# Designing a minibinder for an HTH arsR-type domain-containing protein

The target is an HTH arsR-type domain-containing protein.

Target sequence: MDQVEIFKALSNKTRLQILNWLKDPDLNFPEQKQHANFDHGVCVGQIQVKAGLTQSTVSEYLSTLQRAGLVKSTRVGQWTYYQRNEEAFDALSKIIQTDI

Starting binder: SKRRERKLLKKLIKYFKKRGHRRKARRLQRILDEVDAMEDEDDAEEEEELDAATIPAVADILLPQ

All structures here are computed, and every gain, loss or lack of change in affinity is a prediction rather than a measurement.

## The rim near target Val4 and Ser11

Step 1, Met38Leu, is expected to enhance affinity over the starting binder. In the loop after helix 2, Met38 rests against target Val4, which the leucine only grazes. Elsewhere, binder Glu5 picks up target Phe7, while binder Arg27 loses hydrogen bonds to the backbone of target Ile95 and Thr98. These shifts don't clearly explain the gain. This design becomes the reference, the running best on which each step is built and judged.

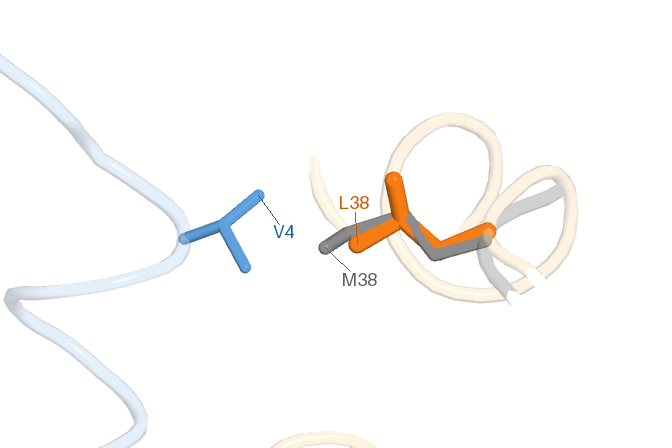
Met38Leu beside target Val4, with the old side chain in gray, the new one in orange and target residues in blue. Each close-up shows one of several predicted models, with close polar atoms joined by dashes; a bond that most other predictions lack is treated as absent in the text.

Step 2 is Arg4Asn in helix 1, and it is also expected to enhance affinity. The arginine's hydrogen bond to the backbone of target Ser11 gives way to a faint contact, but binder Glu5 gains a hydrogen bond to the backbone of target Lys8. Removing a long, positive side chain may suit a stretch of target that carries Lys8 and Lys13. Asn4 joins the reference.

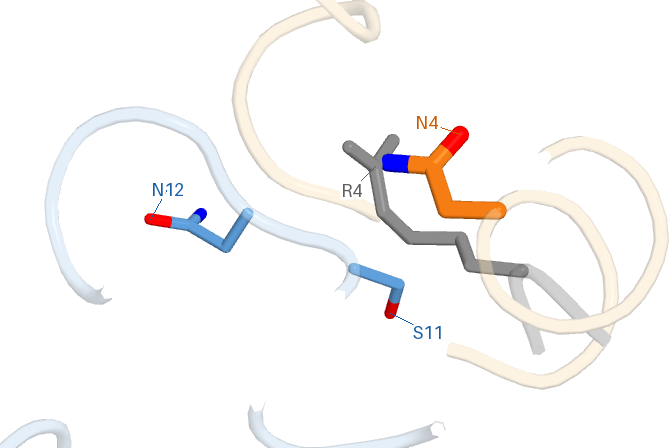
Arg4Asn with target Ser11 and Asn12.

## Helix 2 and the two ends of the target

Step 3 combines Asn4His/Arg27Asn/Arg30Met and is expected to reduce affinity sharply. His4 is as marginal as Asn4. In helix 2, Asn27 trades the arginine's hydrogen bond to target Gln3 for bonds to the backbone of Ile95, Ile96 and Thr98. Met30 gives up both the salt bridge to target Asp99 and the contact with Ile100, and binder Glu5 loses its backbone bond. No single swap can be blamed, but new hydrogen bonds evidently don't guarantee a better design.

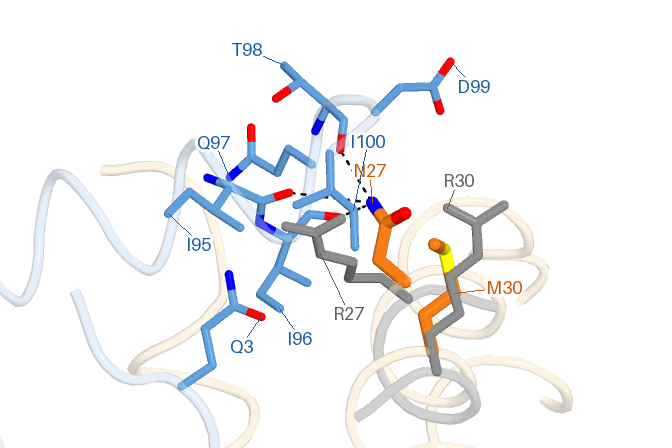
Arg27Asn and Arg30Met with target Gln3 and the stretch from Ile95 to Ile100.

With Glu34Gln, step 4, affinity is expected to stay about the same. This helix 2 glutamate lies against target Val4, while the glutamine just brushes it. Neither the charge nor that contact seems to matter much, and the reference keeps Glu34.

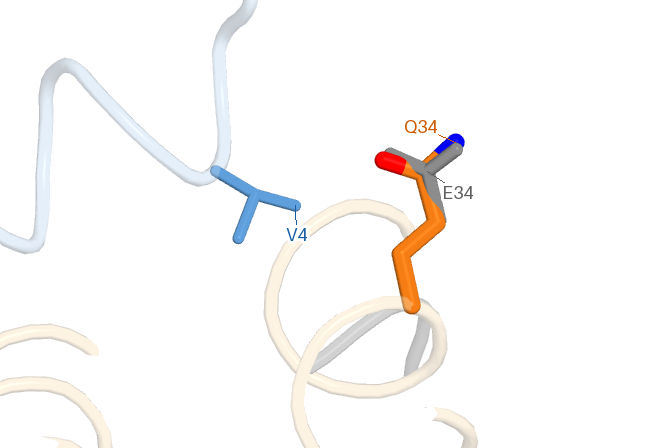
Glu34Gln next to target Val4.

For step 5, Glu5Gln/Arg30Val/Ile61Val, a large reduction in affinity is expected. Glu5 lies along target Val4, Phe7 and Lys8. Gln5 still touches Lys8, but leaves Phe7 and moves its backbone hydrogen bond from Lys8 to Val4. Val30 has no lasting contact with the target, while Val61 in helix 3 still meets target Phe89. Both valines are smaller than what they replace and less favorable in a helix, which could contribute.

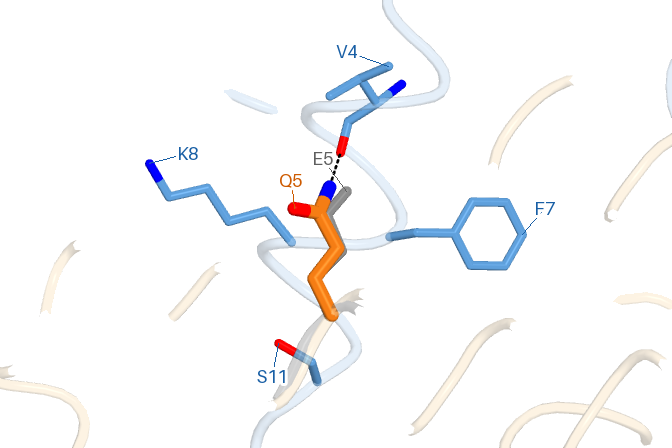
Glu5Gln with target Val4, Phe7, Lys8 and Ser11.

## The long loop and the hydrophobic center

Step 6, Glu48Lys, is expected to reduce affinity greatly. From the loop before helix 3, Glu48 hydrogen-bonds to target Thr14, whereas the lysine finds no stable partner. Target Lys13 and Arg15 flank that threonine, so the likely problem is a lost hydrogen bond acceptor plus a positive charge facing a positive patch.

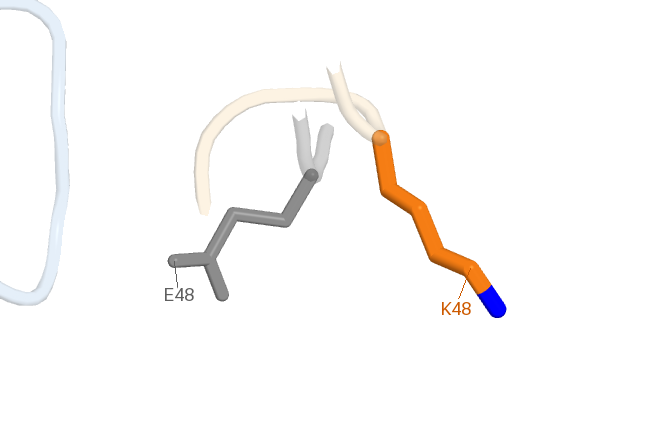
Glu48Lys, with the old binder laid onto the new pose and no target residue close enough to draw.

Leu8Val/Leu9Asp/Arg23His, step 7, is expected to cut affinity severely, and the variant cannot be placed reliably on the target. In the reference, helix 1 sets Leu8 against target Leu10 and Ser11 and Leu9 against Phe7, while Arg23 in helix 2 touches target Asp99. An aspartate facing an aromatic ring is a plausible culprit, since burying charge is costly, but it isn't tested alone.

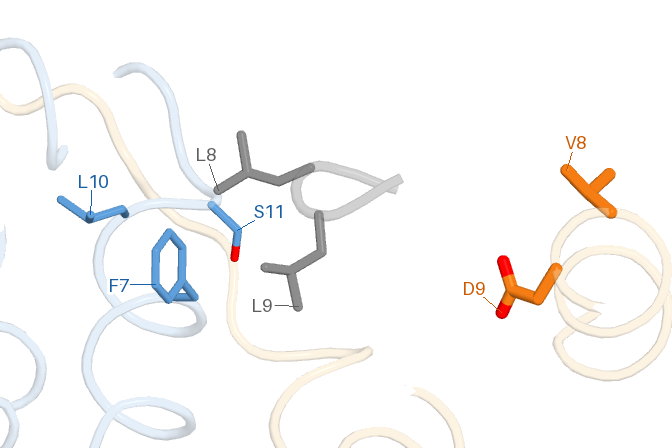
Leu8Val and Leu9Asp with target Phe7, Leu10 and Ser11, the variant laid onto the earlier design's pose.

Step 8 brings Leu9Val/Arg23Tyr/Arg27Gly, with much lower affinity expected. Val9 still reaches target Phe7, and Tyr23 still touches Asp99. Gly27 loses the hydrogen bond to target Gln3 and most of the contact with Ile96, which binder Lys24 also leaves. Thinner coverage of Ile96 and a flexible glycine within helix 2 may both play a part.

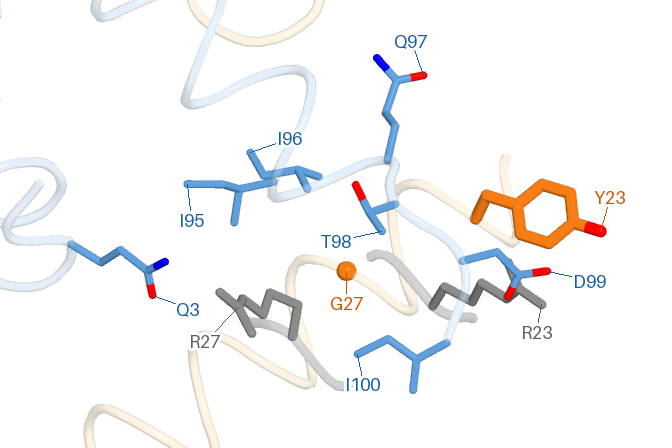
Arg27Gly and Arg23Tyr with target Gln3 and Ile95 through Ile100.

Step 9, Arg30Phe, is expected to leave affinity essentially unchanged, and is not kept. The salt bridge to target Asp99 disappears, but the ring maintains contact with Ile100. So losing that bridge is unlikely to explain steps 3 and 5 by itself. Met30 and Val30 also lost Ile100, although both came with other swaps.

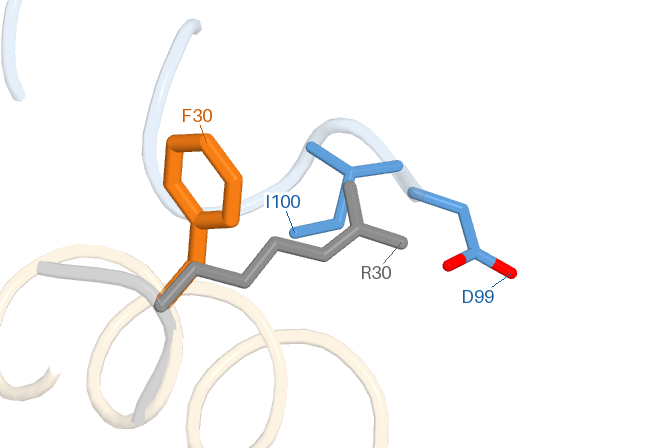
Arg30Phe with target Asp99 and Ile100.

## Helix 1, the loop and helix 3

No real change in affinity is expected from Asn4Ile in step 10. The isoleucine sits more fully against target Ser11 and binder Leu8 gains target Phe7, but binder Glu5 loses its bond to the target's Lys8 backbone. These may offset each other. Position 4 seems to accept polar or nonpolar side chains, and Asn4 stays.

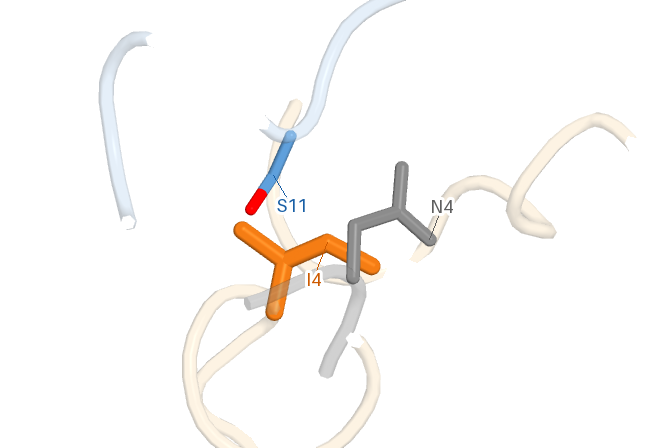
Asn4Ile beside target Ser11.

Step 11, Glu48Ile, is expected to reduce affinity. Isoleucine cannot keep the hydrogen bond to target Thr14 and lies against Ser11 and Asn12 instead. Binder Glu45 gains bonds to target Asn12 and Arg15, but binder Leu50, Asp51 and Thr54 lose packing against target Ser11, Lys13 and Leu16, respectively. The drop is smaller than with lysine, consistent with removing a useful acid without adding repulsion.

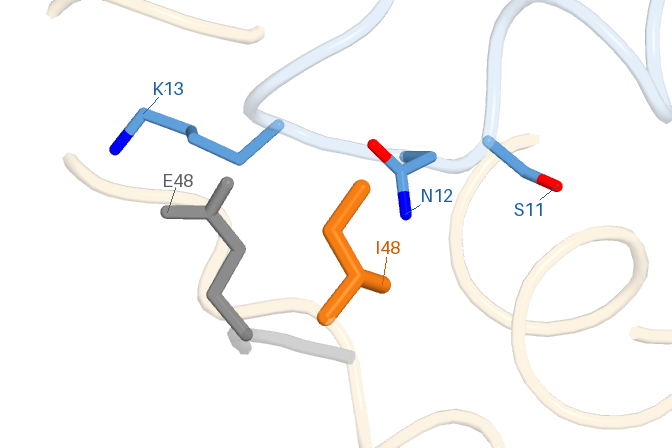
Glu48Ile with target Ser11, Asn12 and Lys13, the old binder laid onto the new pose.

Step 12 tries Glu5His/Glu34Asp/Leu50Ala, which is expected to reduce affinity substantially. His5 retains only the contact with target Lys8, without the hydrogen bond. The shorter Asp34 hardly reaches target Val4, and Ala50 in the loop hardly reaches Ser11. Every swap thins the interface, so the losses may add up.

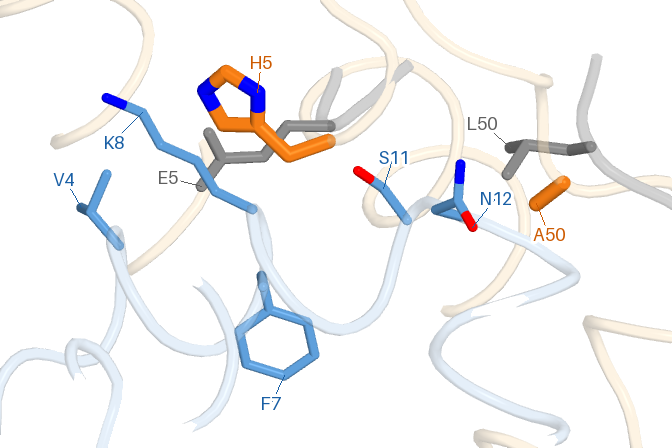
Glu5His and Leu50Ala with target Val4, Phe7, Lys8, Ser11 and Asn12.

Asp60Asn, step 13, is expected to have a neutral effect on affinity. Neither side chain at this helix 3 position engages the target consistently, which probably explains why the charge is dispensable. The swap is not adopted.

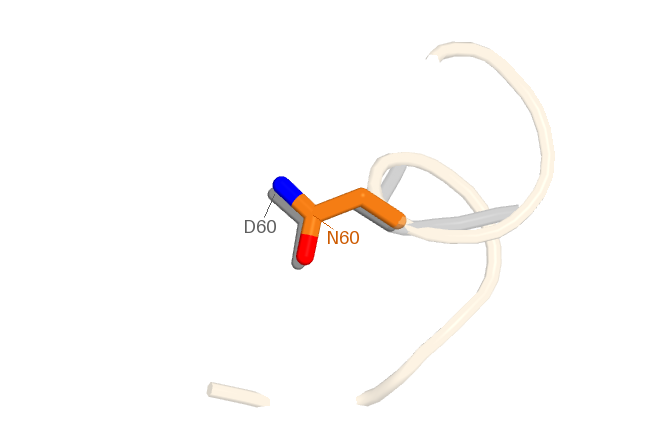
Asp60Asn, with no target residue near enough to be drawn.

In step 14, Glu5Gly is expected to reduce affinity. Glycine only skims target Phe7, Lys8 and Ser11, and the contact with Val4 and the backbone hydrogen bond are gone. New loop contacts, from binder Glu45 to target Arg15 and binder Glu48 to target Asn12, don't compensate. Lost side-chain packing and a less stable helix 1 are both reasonable explanations.

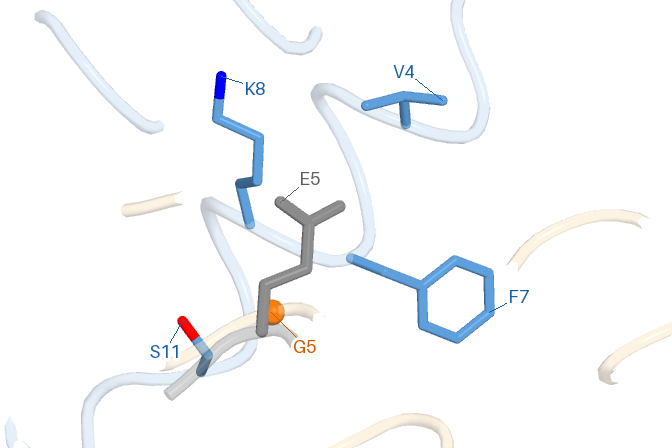
Glu5Gly with target Val4, Phe7, Lys8 and Ser11.

## Around target Phe7 and Lys13

Step 15, Lys24Val/Glu34Gln/Leu50Phe, is expected to enhance affinity. Val24 in helix 2 keeps the contact with target Ile96, now with a wholly nonpolar side chain, and Gln34 only grazes target Val4. Phe50 spans target Ser11 and Lys13, where leucine covered just Ser11. Nearby, binder Glu45 forms a salt bridge with target Arg15, and binder Glu48 settles against target Asn12 and hydrogen-bonds to the Lys13 backbone. Some packing is lost at binder Asp51, Thr54 and Pro64.

Since Glu34Gln was neutral alone, the gain probably comes from Val24, Phe50 or both. All three swaps enter the reference.

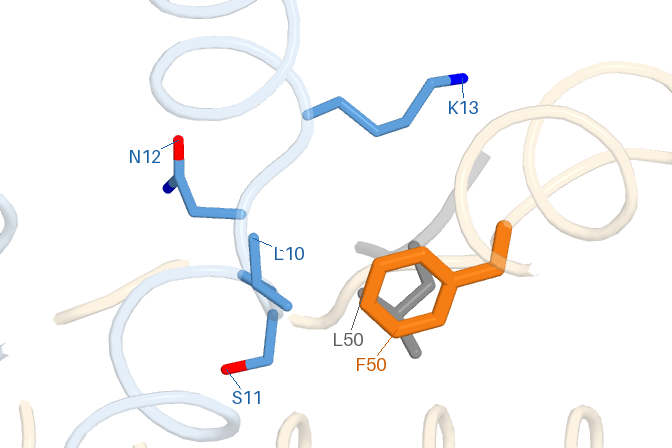
Leu50Phe with target Leu10, Ser11, Asn12 and Lys13.

A steep reduction in affinity is expected for step 16, Leu9Lys/Leu12Arg/Thr54Ala, which yields no trustworthy bound arrangement. Leu9 and Leu12 of helix 1 both cover target Phe7 in the reference, whereas Thr54 in helix 3 only brushes target Lys13 and Leu16. As in step 7, charge on the face that meets Phe7 is the likeliest cause, though it isn't isolated.

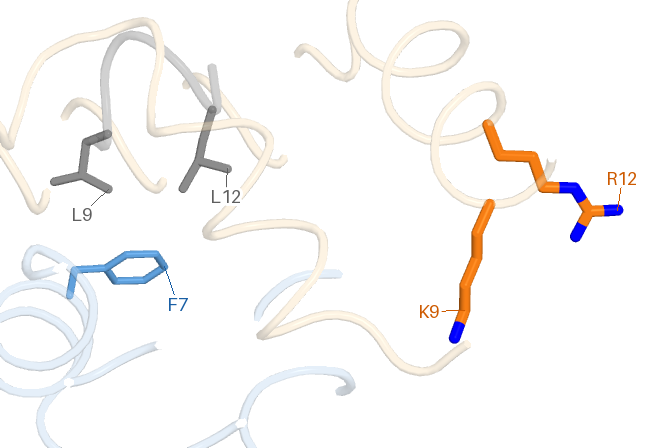
Leu12Arg and Leu9Lys with target Phe7, the variant laid onto the earlier design's pose.

Step 17 tests Glu5Gln alone, and affinity is expected to hold roughly steady. As before, glutamine leaves target Phe7, touches Lys8 and hydrogen-bonds to the Val4 backbone. Taken with the glycine result, this suggests that position 5 needs a side chain of some length more than a negative charge. It also points toward the valines in step 5, although the reference has since changed. Glu5 remains.

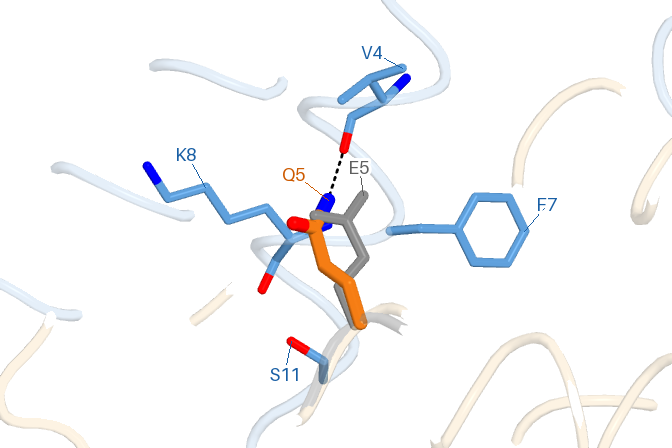
Glu5Gln among target Val4, Phe7, Lys8 and Ser11.

Step 18, Arg23Asn/Glu48Arg/Thr54Val, is expected to reduce affinity by a wide margin. Asn23 gains a hydrogen bond to the backbone of target Gln97, and Val54 fits more closely against target Lys13 and Leu16. Arg48, however, loses the glutamate's hold on target Asn12 and Lys13. Binder Glu49 now pairs with target Lys13, but the Glu45 bridge to target Arg15 and the Phe50 contact with target Ser11 vanish. Given step 6, positive charge at position 48 is the leading suspect.

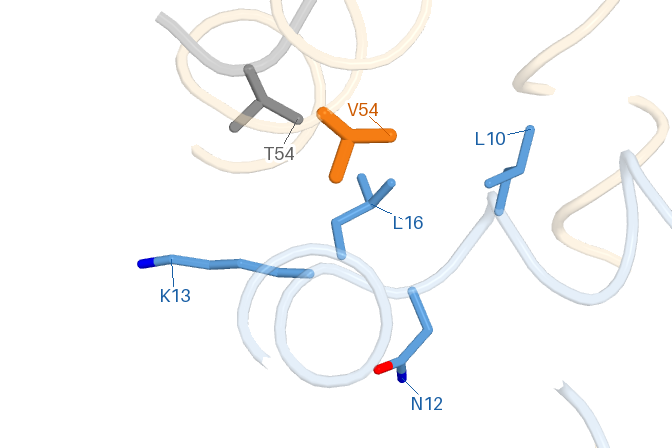
Thr54Val with target Leu10, Asn12, Lys13 and Leu16.

## What this target wants

The best design is the one from step 15, carrying Arg4Asn/Lys24Val/Glu34Gln/Met38Leu/Leu50Phe. It is expected to have much higher affinity than the start, and its interface is predicted with confidence.

Final binder: SKRNERKLLKKLIKYFKKRGHRRVARRLQRILDQVDALEDEDDAEEEEEFDAATIPAVADILLPQ

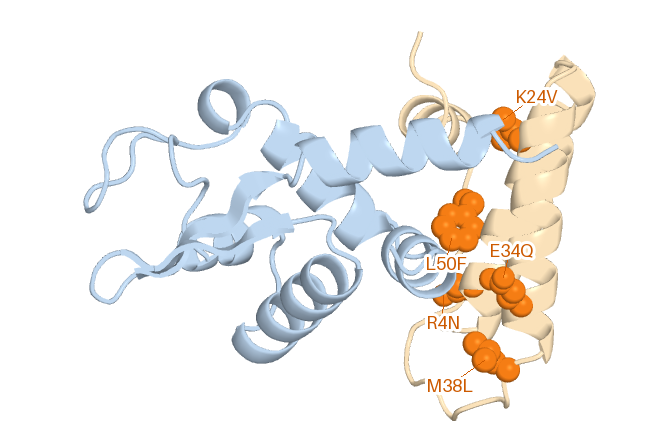
The final complex, with the target in pale blue, the binder in pale orange and side chains that differ from the start as orange spheres.

The predictions favor a nonpolar center around target Phe7, supplied by binder Leu9, Leu12, Leu28, Ile31 and Leu62. Binder Leu8, Val35, Val58 and Ile61 extend it to target Leu10, Val4, Leu16 and Phe89, respectively, while Val24 and Arg27 cover target Ile96. Several of these were never varied, so their importance is inferred from the modelled contacts.

Opposite target Asn12 through Arg15, the predictions favor an acidic loop. Glu48 has the clearest support, and binder Glu45 and Asp51 form salt bridges with target Arg15 and Lys13. A bulky Phe50 fits alongside. Position 5 does well with glutamate or glutamine, and position 30 with arginine or phenylalanine, both of which can reach target Ile100. Positions 4, 34 and 60 allow some latitude, though asparagine is favored over arginine at 4.

The predictions argue against replacing Glu48, especially with a positive residue, and against glycine at position 5. On the evidence of combined swaps, they also disfavor charged residues at positions 9 and 12 and shrinking several interface side chains at once.